User: The target is a YdhG-like domain-containing protein from Nocardioidaceae.

Target sequence: MSDPVMDYLAGVEPAKRALIEHYYDLVLELFPEAVPGTKYAMACYTLRGKGLVSVMATKAGLSVIPFSGSLNAQVAGDFEVSEGGGSLYCTVERPLPDEAFAELVRLRAAQIG

Starting minibinder sequence: NRDEEFRRKYEEILRVLGALIRDPGMADINRQRARRLRDIALQQIREPPGSPEAIADVIPIIISALRIFVDEIAARAAQ

Reply: Every structure and binding outcome here is computed rather than measured.

User: Binder Arg36, on helix 2, has no steady contact with the target. What does Arg36Val do?

Reply: It is predicted to improve binding, and this mutant becomes the current lead. Val36 just grazes target Ala41. A compact nonpolar side chain may suit that methyl group better than a long charged one, though so light a contact explains little.

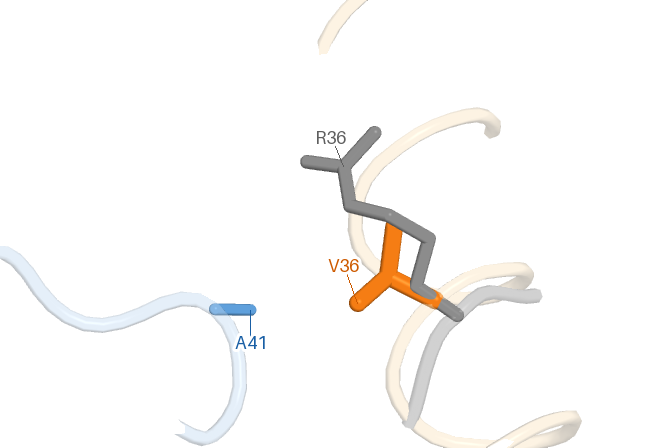
Arg36Val near target Ala41, with the old side chain gray, the new one orange and the target blue. Dashes in these pictures mark polar contacts in a single prediction; only those that persist from model to model count as bonds in the text.

User: On helix 3, binder Ala65 rests against target Met42. How does Ala65Lys fare?

Reply: It is strongly disfavored by the calculation, so alanine stays. No reliable bound arrangement emerges. Alanine probably fits a tight nonpolar spot with little room for lysine's length or charge.

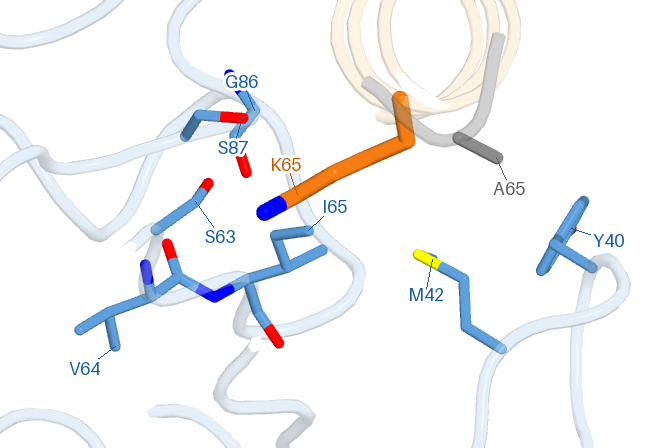
Ala65Lys laid onto the earlier pose, near target Tyr40, Met42 and Ile65.

User: What if binder Val36, grazing target Ala41, is enlarged by Val36Tyr?

Reply: The mutant underperforms the current lead by a wide margin in silico and is dropped. It cannot be placed confidently on the target, perhaps because a rigid aromatic ring crowds the loop carrying Ala41.

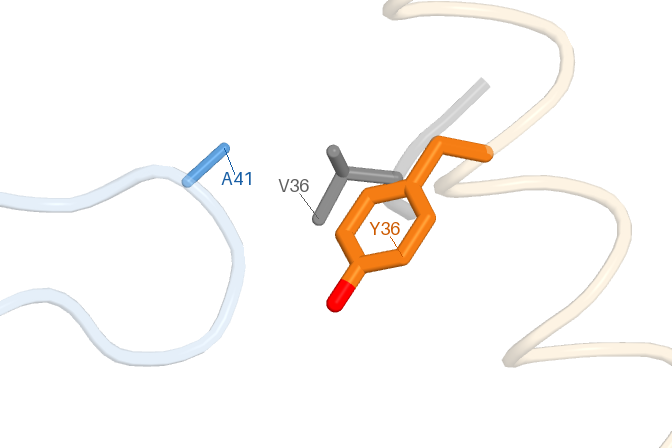
Val36Tyr beside target Ala41.

User: Binder Arg33 also brushes target Ala41. What about Arg33Ile?

Reply: It is predicted to impair binding severely, and arginine is kept. There is no dependable model of the complex. The position may prefer a polar side chain to a branched hydrophobic one, but the faint original contact does not explain so large an effect.

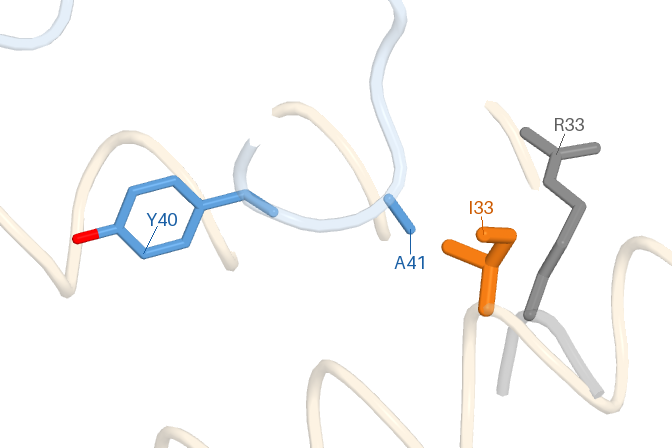
Arg33Ile overlaid on the earlier pose, with target Tyr40 and Ala41.

User: Binder Ile68 lies against target Met56, and binder Val36 skims target Ala41. What happens with Val36Tyr and Ile68Met together?

Reply: The pair is heavily disfavored by the calculation and is set aside, with no trustworthy pose to inspect. Val36Tyr behaves this way alone, so the result says little about methionine at position 68.

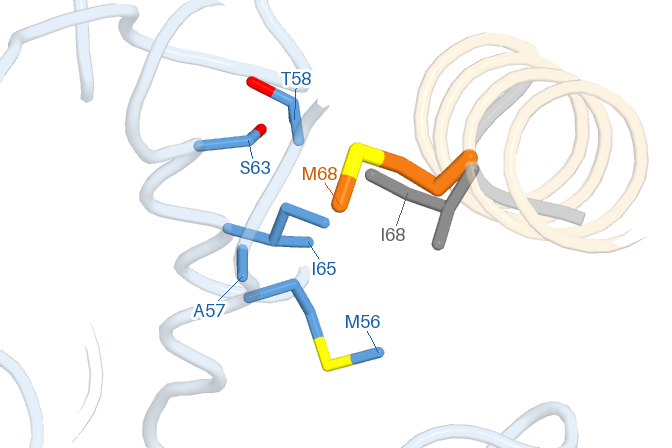
Ile68Met with target Met56, Thr58 and Ile65.

User: Binder Pro60 sits against target Gly69 and Gly84, while binder Asp71 has no stable contact in the current lead. What do Pro60Ala and Asp71Glu do?

Reply: Together they are predicted to improve binding greatly, and both join the current lead. Ala60 still meets target Gly84. Glu71 lies along target Thr58 and Lys59 and hydrogen bonds to the Lys59 backbone. Removing proline may steady helix 3, and glutamate's extra methylene may help it reach that loop, but neither mutation can be credited separately.

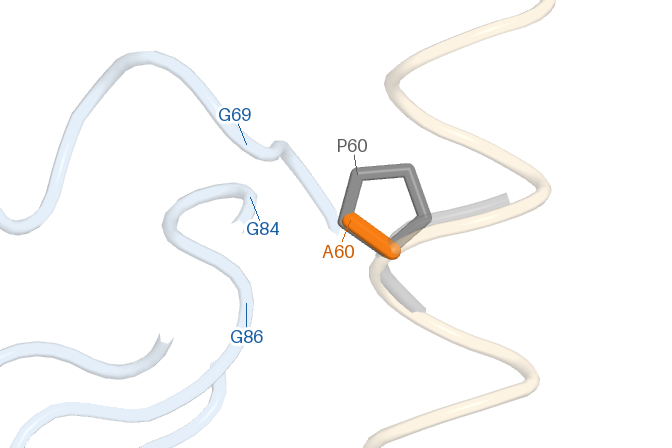
Pro60Ala near target Gly69, Gly84 and Gly86.

User: Binder Phe69 makes no consistent target contact. How does Phe69Leu compare?

Reply: It outperforms the current lead in silico and takes its place. Leu69 has no steady contact either, but on helix 2, binder Arg33 and Val36 now settle against target Ala41 while binder Leu37 leaves it. The smaller side chain may act indirectly, adjusting how the binder's helices fit together.

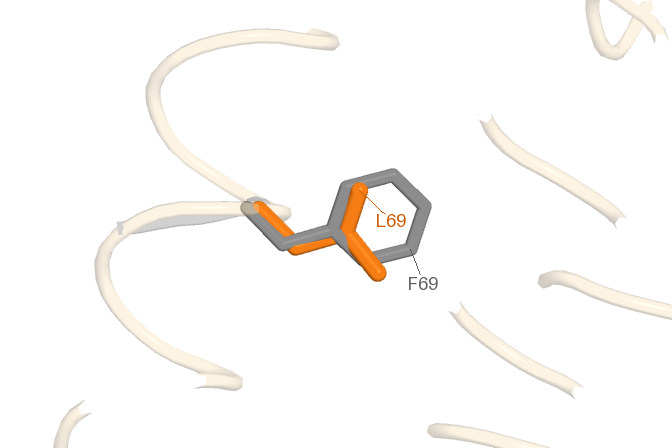
Phe69Leu, with no target residue close enough to draw.

User: Binder Asp57 contacts target Ser68 and hydrogen bonds to the backbone of target Gly69. What does Asp57His do?

Reply: It is predicted to impair binding, so aspartate remains. His57 leans on Gly69 without the hydrogen bond, and binder Leu37 returns to target Ala41. The ring may be too bulky to sit comfortably beside this loop.

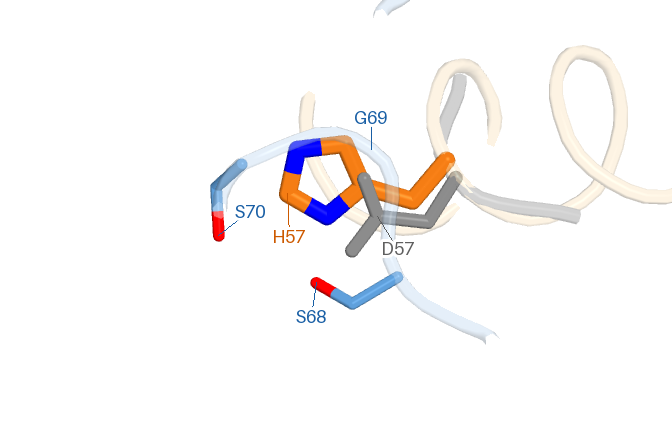
Asp57His beside target Ser68, Gly69 and Ser70.

User: Binder Ser64 touches target Ile65 and hydrogen bonds to target Ser87. Binder Glu72 skims target Tyr8, Met56 and Ala57. What about Ser64Asp with Glu72Leu?

Reply: This mutant underperforms badly in silico and is not kept. Asp64 meets target Gly86 in place of serine's partners, and Leu72 only grazes target Tyr8. Binder Asp57 and Ile61 lose target Ser68, and binder Arg67 loses its hydrogen bond to target Tyr89. A charge at the snug serine site could disturb the whole helix, although Glu72Leu may contribute.

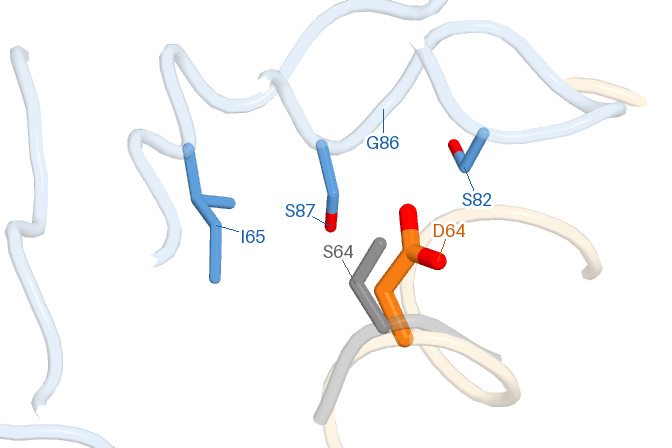
Ser64Asp among target Ile65, Ser82, Gly86 and Ser87.

User: Binder Arg33 now rests on target Ala41, and binder Val58 lightly touches target Tyr40. How do Arg33His and Val58Ile fare?

Reply: Predicted binding is about unchanged, and the current lead stands. Both new residues keep the old contacts. Binder Ser64 gains a hydrogen bond to the target Gly86 backbone and binder Ile68 reaches target Met42, while binder Glu71 stops packing against target Lys59. These changes may offset each other.

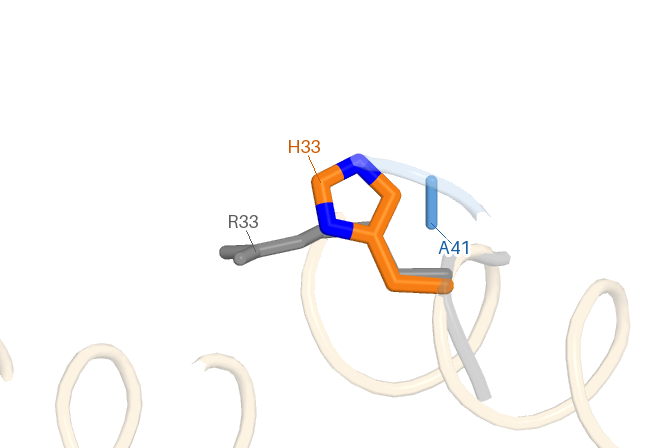
Arg33His next to target Ala41.

User: Binder Ile40 presses on target Tyr40, and binder Asp57 engages target Ser68 and Gly69. What follows from Ile40Arg with Asp57Glu?

Reply: The calculation strongly disfavors the pair, and neither is carried forward. The binder's placement becomes uncertain. Arginine may spoil a hydrophobic contact with the tyrosine ring, and glutamate may be too long for its site, but their effects cannot be separated.

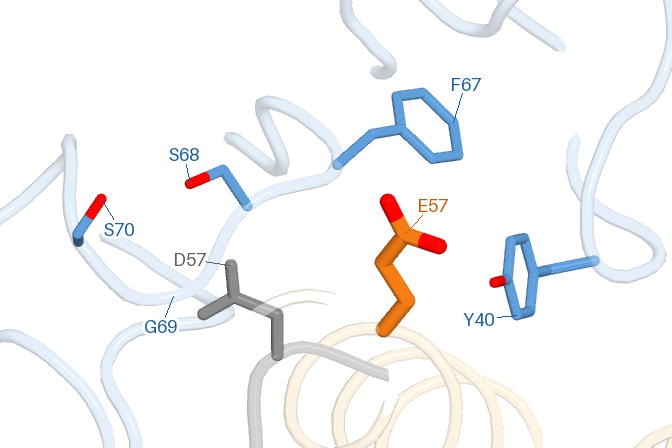
Asp57Glu laid onto the earlier pose, near target Phe67, Ser68, Gly69 and Ser70.

User: Binder Ala27 sits in a loop with no lasting target contact. And Ala27Ser?

Reply: It performs about level with the current lead in silico, so alanine stays. Ser27 finds no steady partner on the target either, which probably explains why the added hydroxyl matters little.

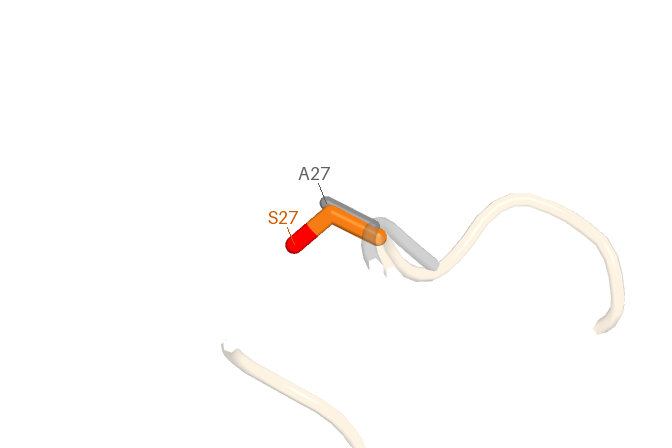
Ala27Ser, with no target residue within drawing range.

User: What does Asp57Gln do at the binder's contact with target Ser68 and the Gly69 backbone?

Reply: It is predicted to impair binding sharply and is discarded. Gln57 only brushes target Ser68, Gly69 and Ser70, while binder Ser64 gains hydrogen bonds to the backbone of target Gly86 and Ser87. The longer side chain may fit poorly and nudge the helix. Extra hydrogen bonds do not by themselves mean a better interface.

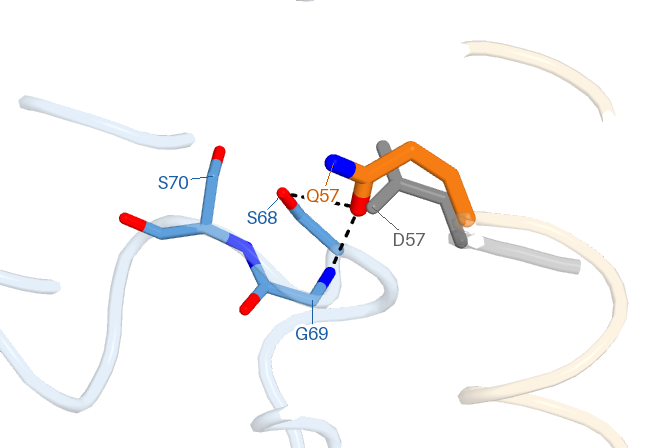
Asp57Gln with target Ser68, Gly69 and Ser70.

User: Binder Ile63 and Ala77, both on helix 3, have no regular target partners. What about Ile63Asp with Ala77Leu?

Reply: The calculation has no clear preference, and the current lead is retained. Neither new residue engages the target, which may be why such marked changes in chemistry are tolerated.

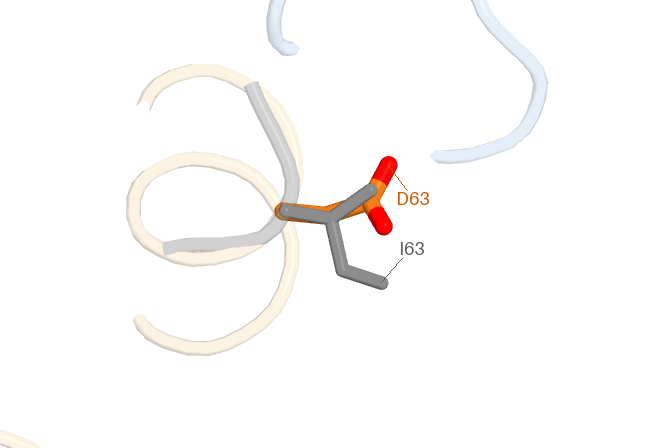
Ile63Asp, with no target residue near enough to show.

User: Binder Ile68 lies against target Met56. How does Ile68Asp compare?

Reply: It greatly underperforms in silico, so isoleucine stays. Asp68 still touches Met56, but the binder shifts and its Glu71 no longer packs against target Lys59. Holding a carboxylate against methionine probably strips water from the charge with little in return.

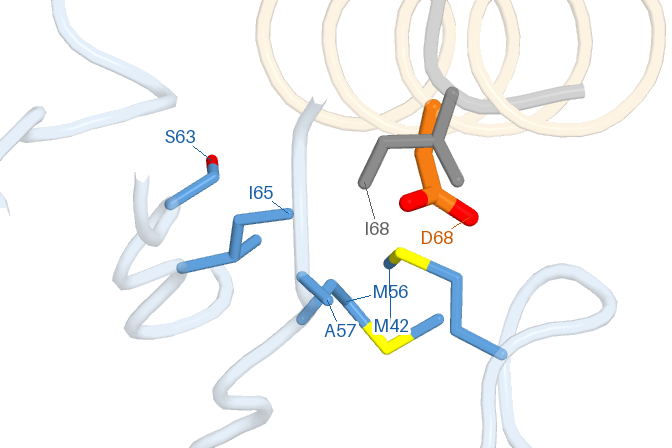
Ile68Asp near target Met42, Met56 and Ile65.

User: And Asp57Ala, trimming the binder side chain that meets target Ser68 and Gly69?

Reply: Predicted binding stays about the same, and the current lead keeps aspartate. Ala57 makes only glancing contact with Gly69, without the hydrogen bond, and binder Ile61 loses target Ser68. That bond therefore looks dispensable, suggesting that histidine and glutamine suffer mainly from their size.

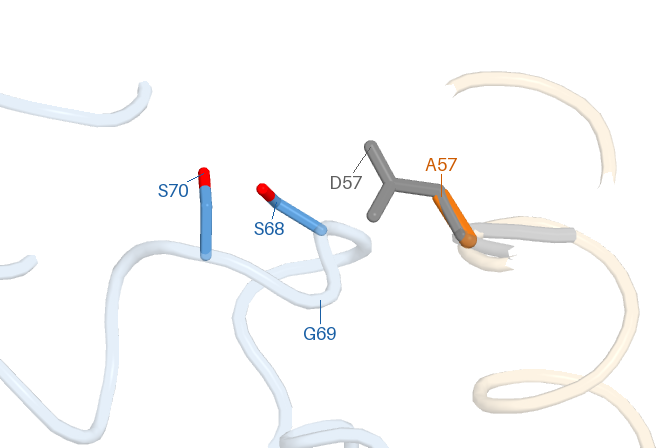
Asp57Ala beside target Ser68, Gly69 and Ser70.

User: Binder Asp57 meets target Ser68 and Gly69, and binder Glu71 meets target Thr58 and Lys59. What do Asp57Tyr and Glu71Gln do?

Reply: The pair is disfavored by the calculation and left behind. Tyr57 lies on target Gly69 and Ser70, Gln71 keeps Thr58 but loses Lys59, and binder Leu37 regains target Ala41. Bulk at position 57, loss of the charge and backbone hydrogen bond at 71, or both could be responsible.

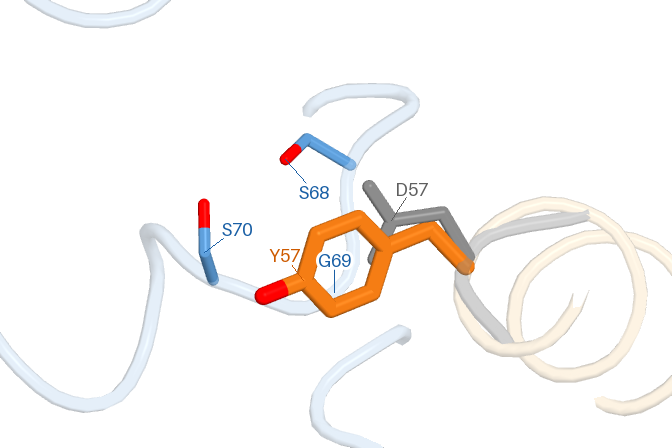
Asp57Tyr with target Ser68, Gly69 and Ser70.

User: Binder Ser64 contacts target Ile65 and Ser87, and binder Glu71 still lies along target Thr58 and Lys59. What about Ser64Leu with Glu71Tyr?

Reply: They are predicted to impair binding severely, and neither is adopted. No convincing complex emerges. Leucine may overfill the serine site, and tyrosine may not reproduce glutamate's hold on the loop, but either could dominate.

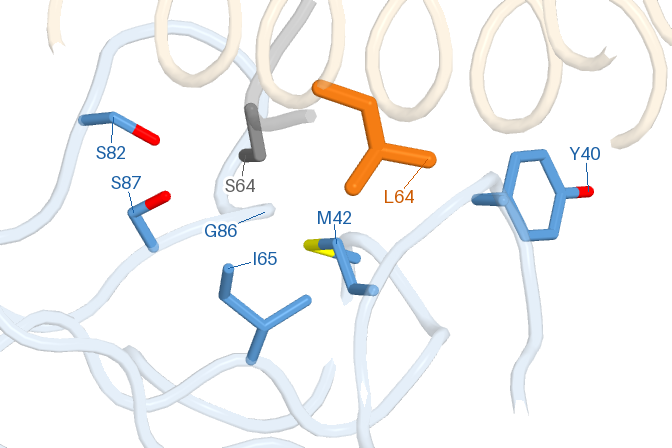
Ser64Leu overlaid on the earlier pose, near target Met42, Ile65 and Ser87.

User: Which design ranks highest overall?

Reply: The current lead, carrying Arg36Val, Pro60Ala, Phe69Leu and Asp71Glu. It far outperforms the starting design in silico, and its interface is confidently predicted.

Final sequence: NRDEEFRRKYEEILRVLGALIRDPGMADINRQRARVLRDIALQQIREPPGSPEAIADVIAIIISALRILVEEIAARAAQ

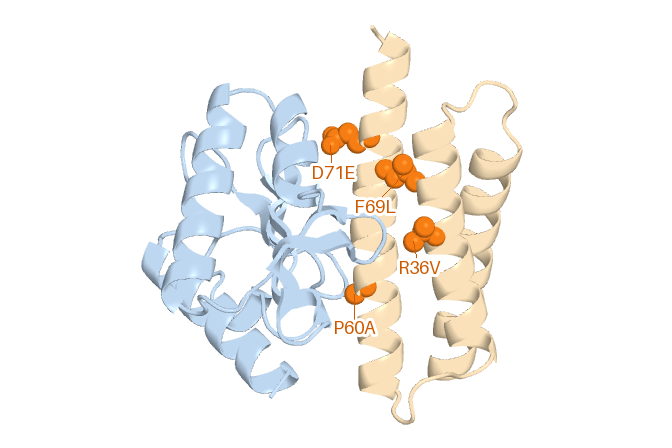
The final complex, with the target pale blue, the binder pale orange and side chains that differ from the start as orange spheres.

User: What does this target want from a binder?

Reply: The predictions favor a closely fitted nonpolar center. Binder Leu37, Ile40, Ile61 and Ile62 gather around target Tyr40, with Ile61 also reaching target Phe67 and Ser68. A small Ala65 on the binder meets target Met42, and its hydrophobic Ile68 meets target Met56. Beside target Ala41, the calculation favors compact valine at binder position 36 and appears to accept arginine or histidine at 33. Leucine at binder position 69 seems to help indirectly.

Polar contacts run along helix 3: binder Ser64 hydrogen bonds to target Ser87, binder Arg67 to target Tyr89, and binder Glu71 to the target Lys59 backbone. Glu71 is favored together with binder Ala60, which rests on target Gly84. Binder position 57 does best with a short side chain, either aspartate or alanine.

On the binder, the predictions argue against lysine at 65, aspartate at 68, tyrosine at 36, isoleucine at 33 and larger residues at 57. Charge or bulk at 64 also looks risky, though that evidence comes only from paired mutations.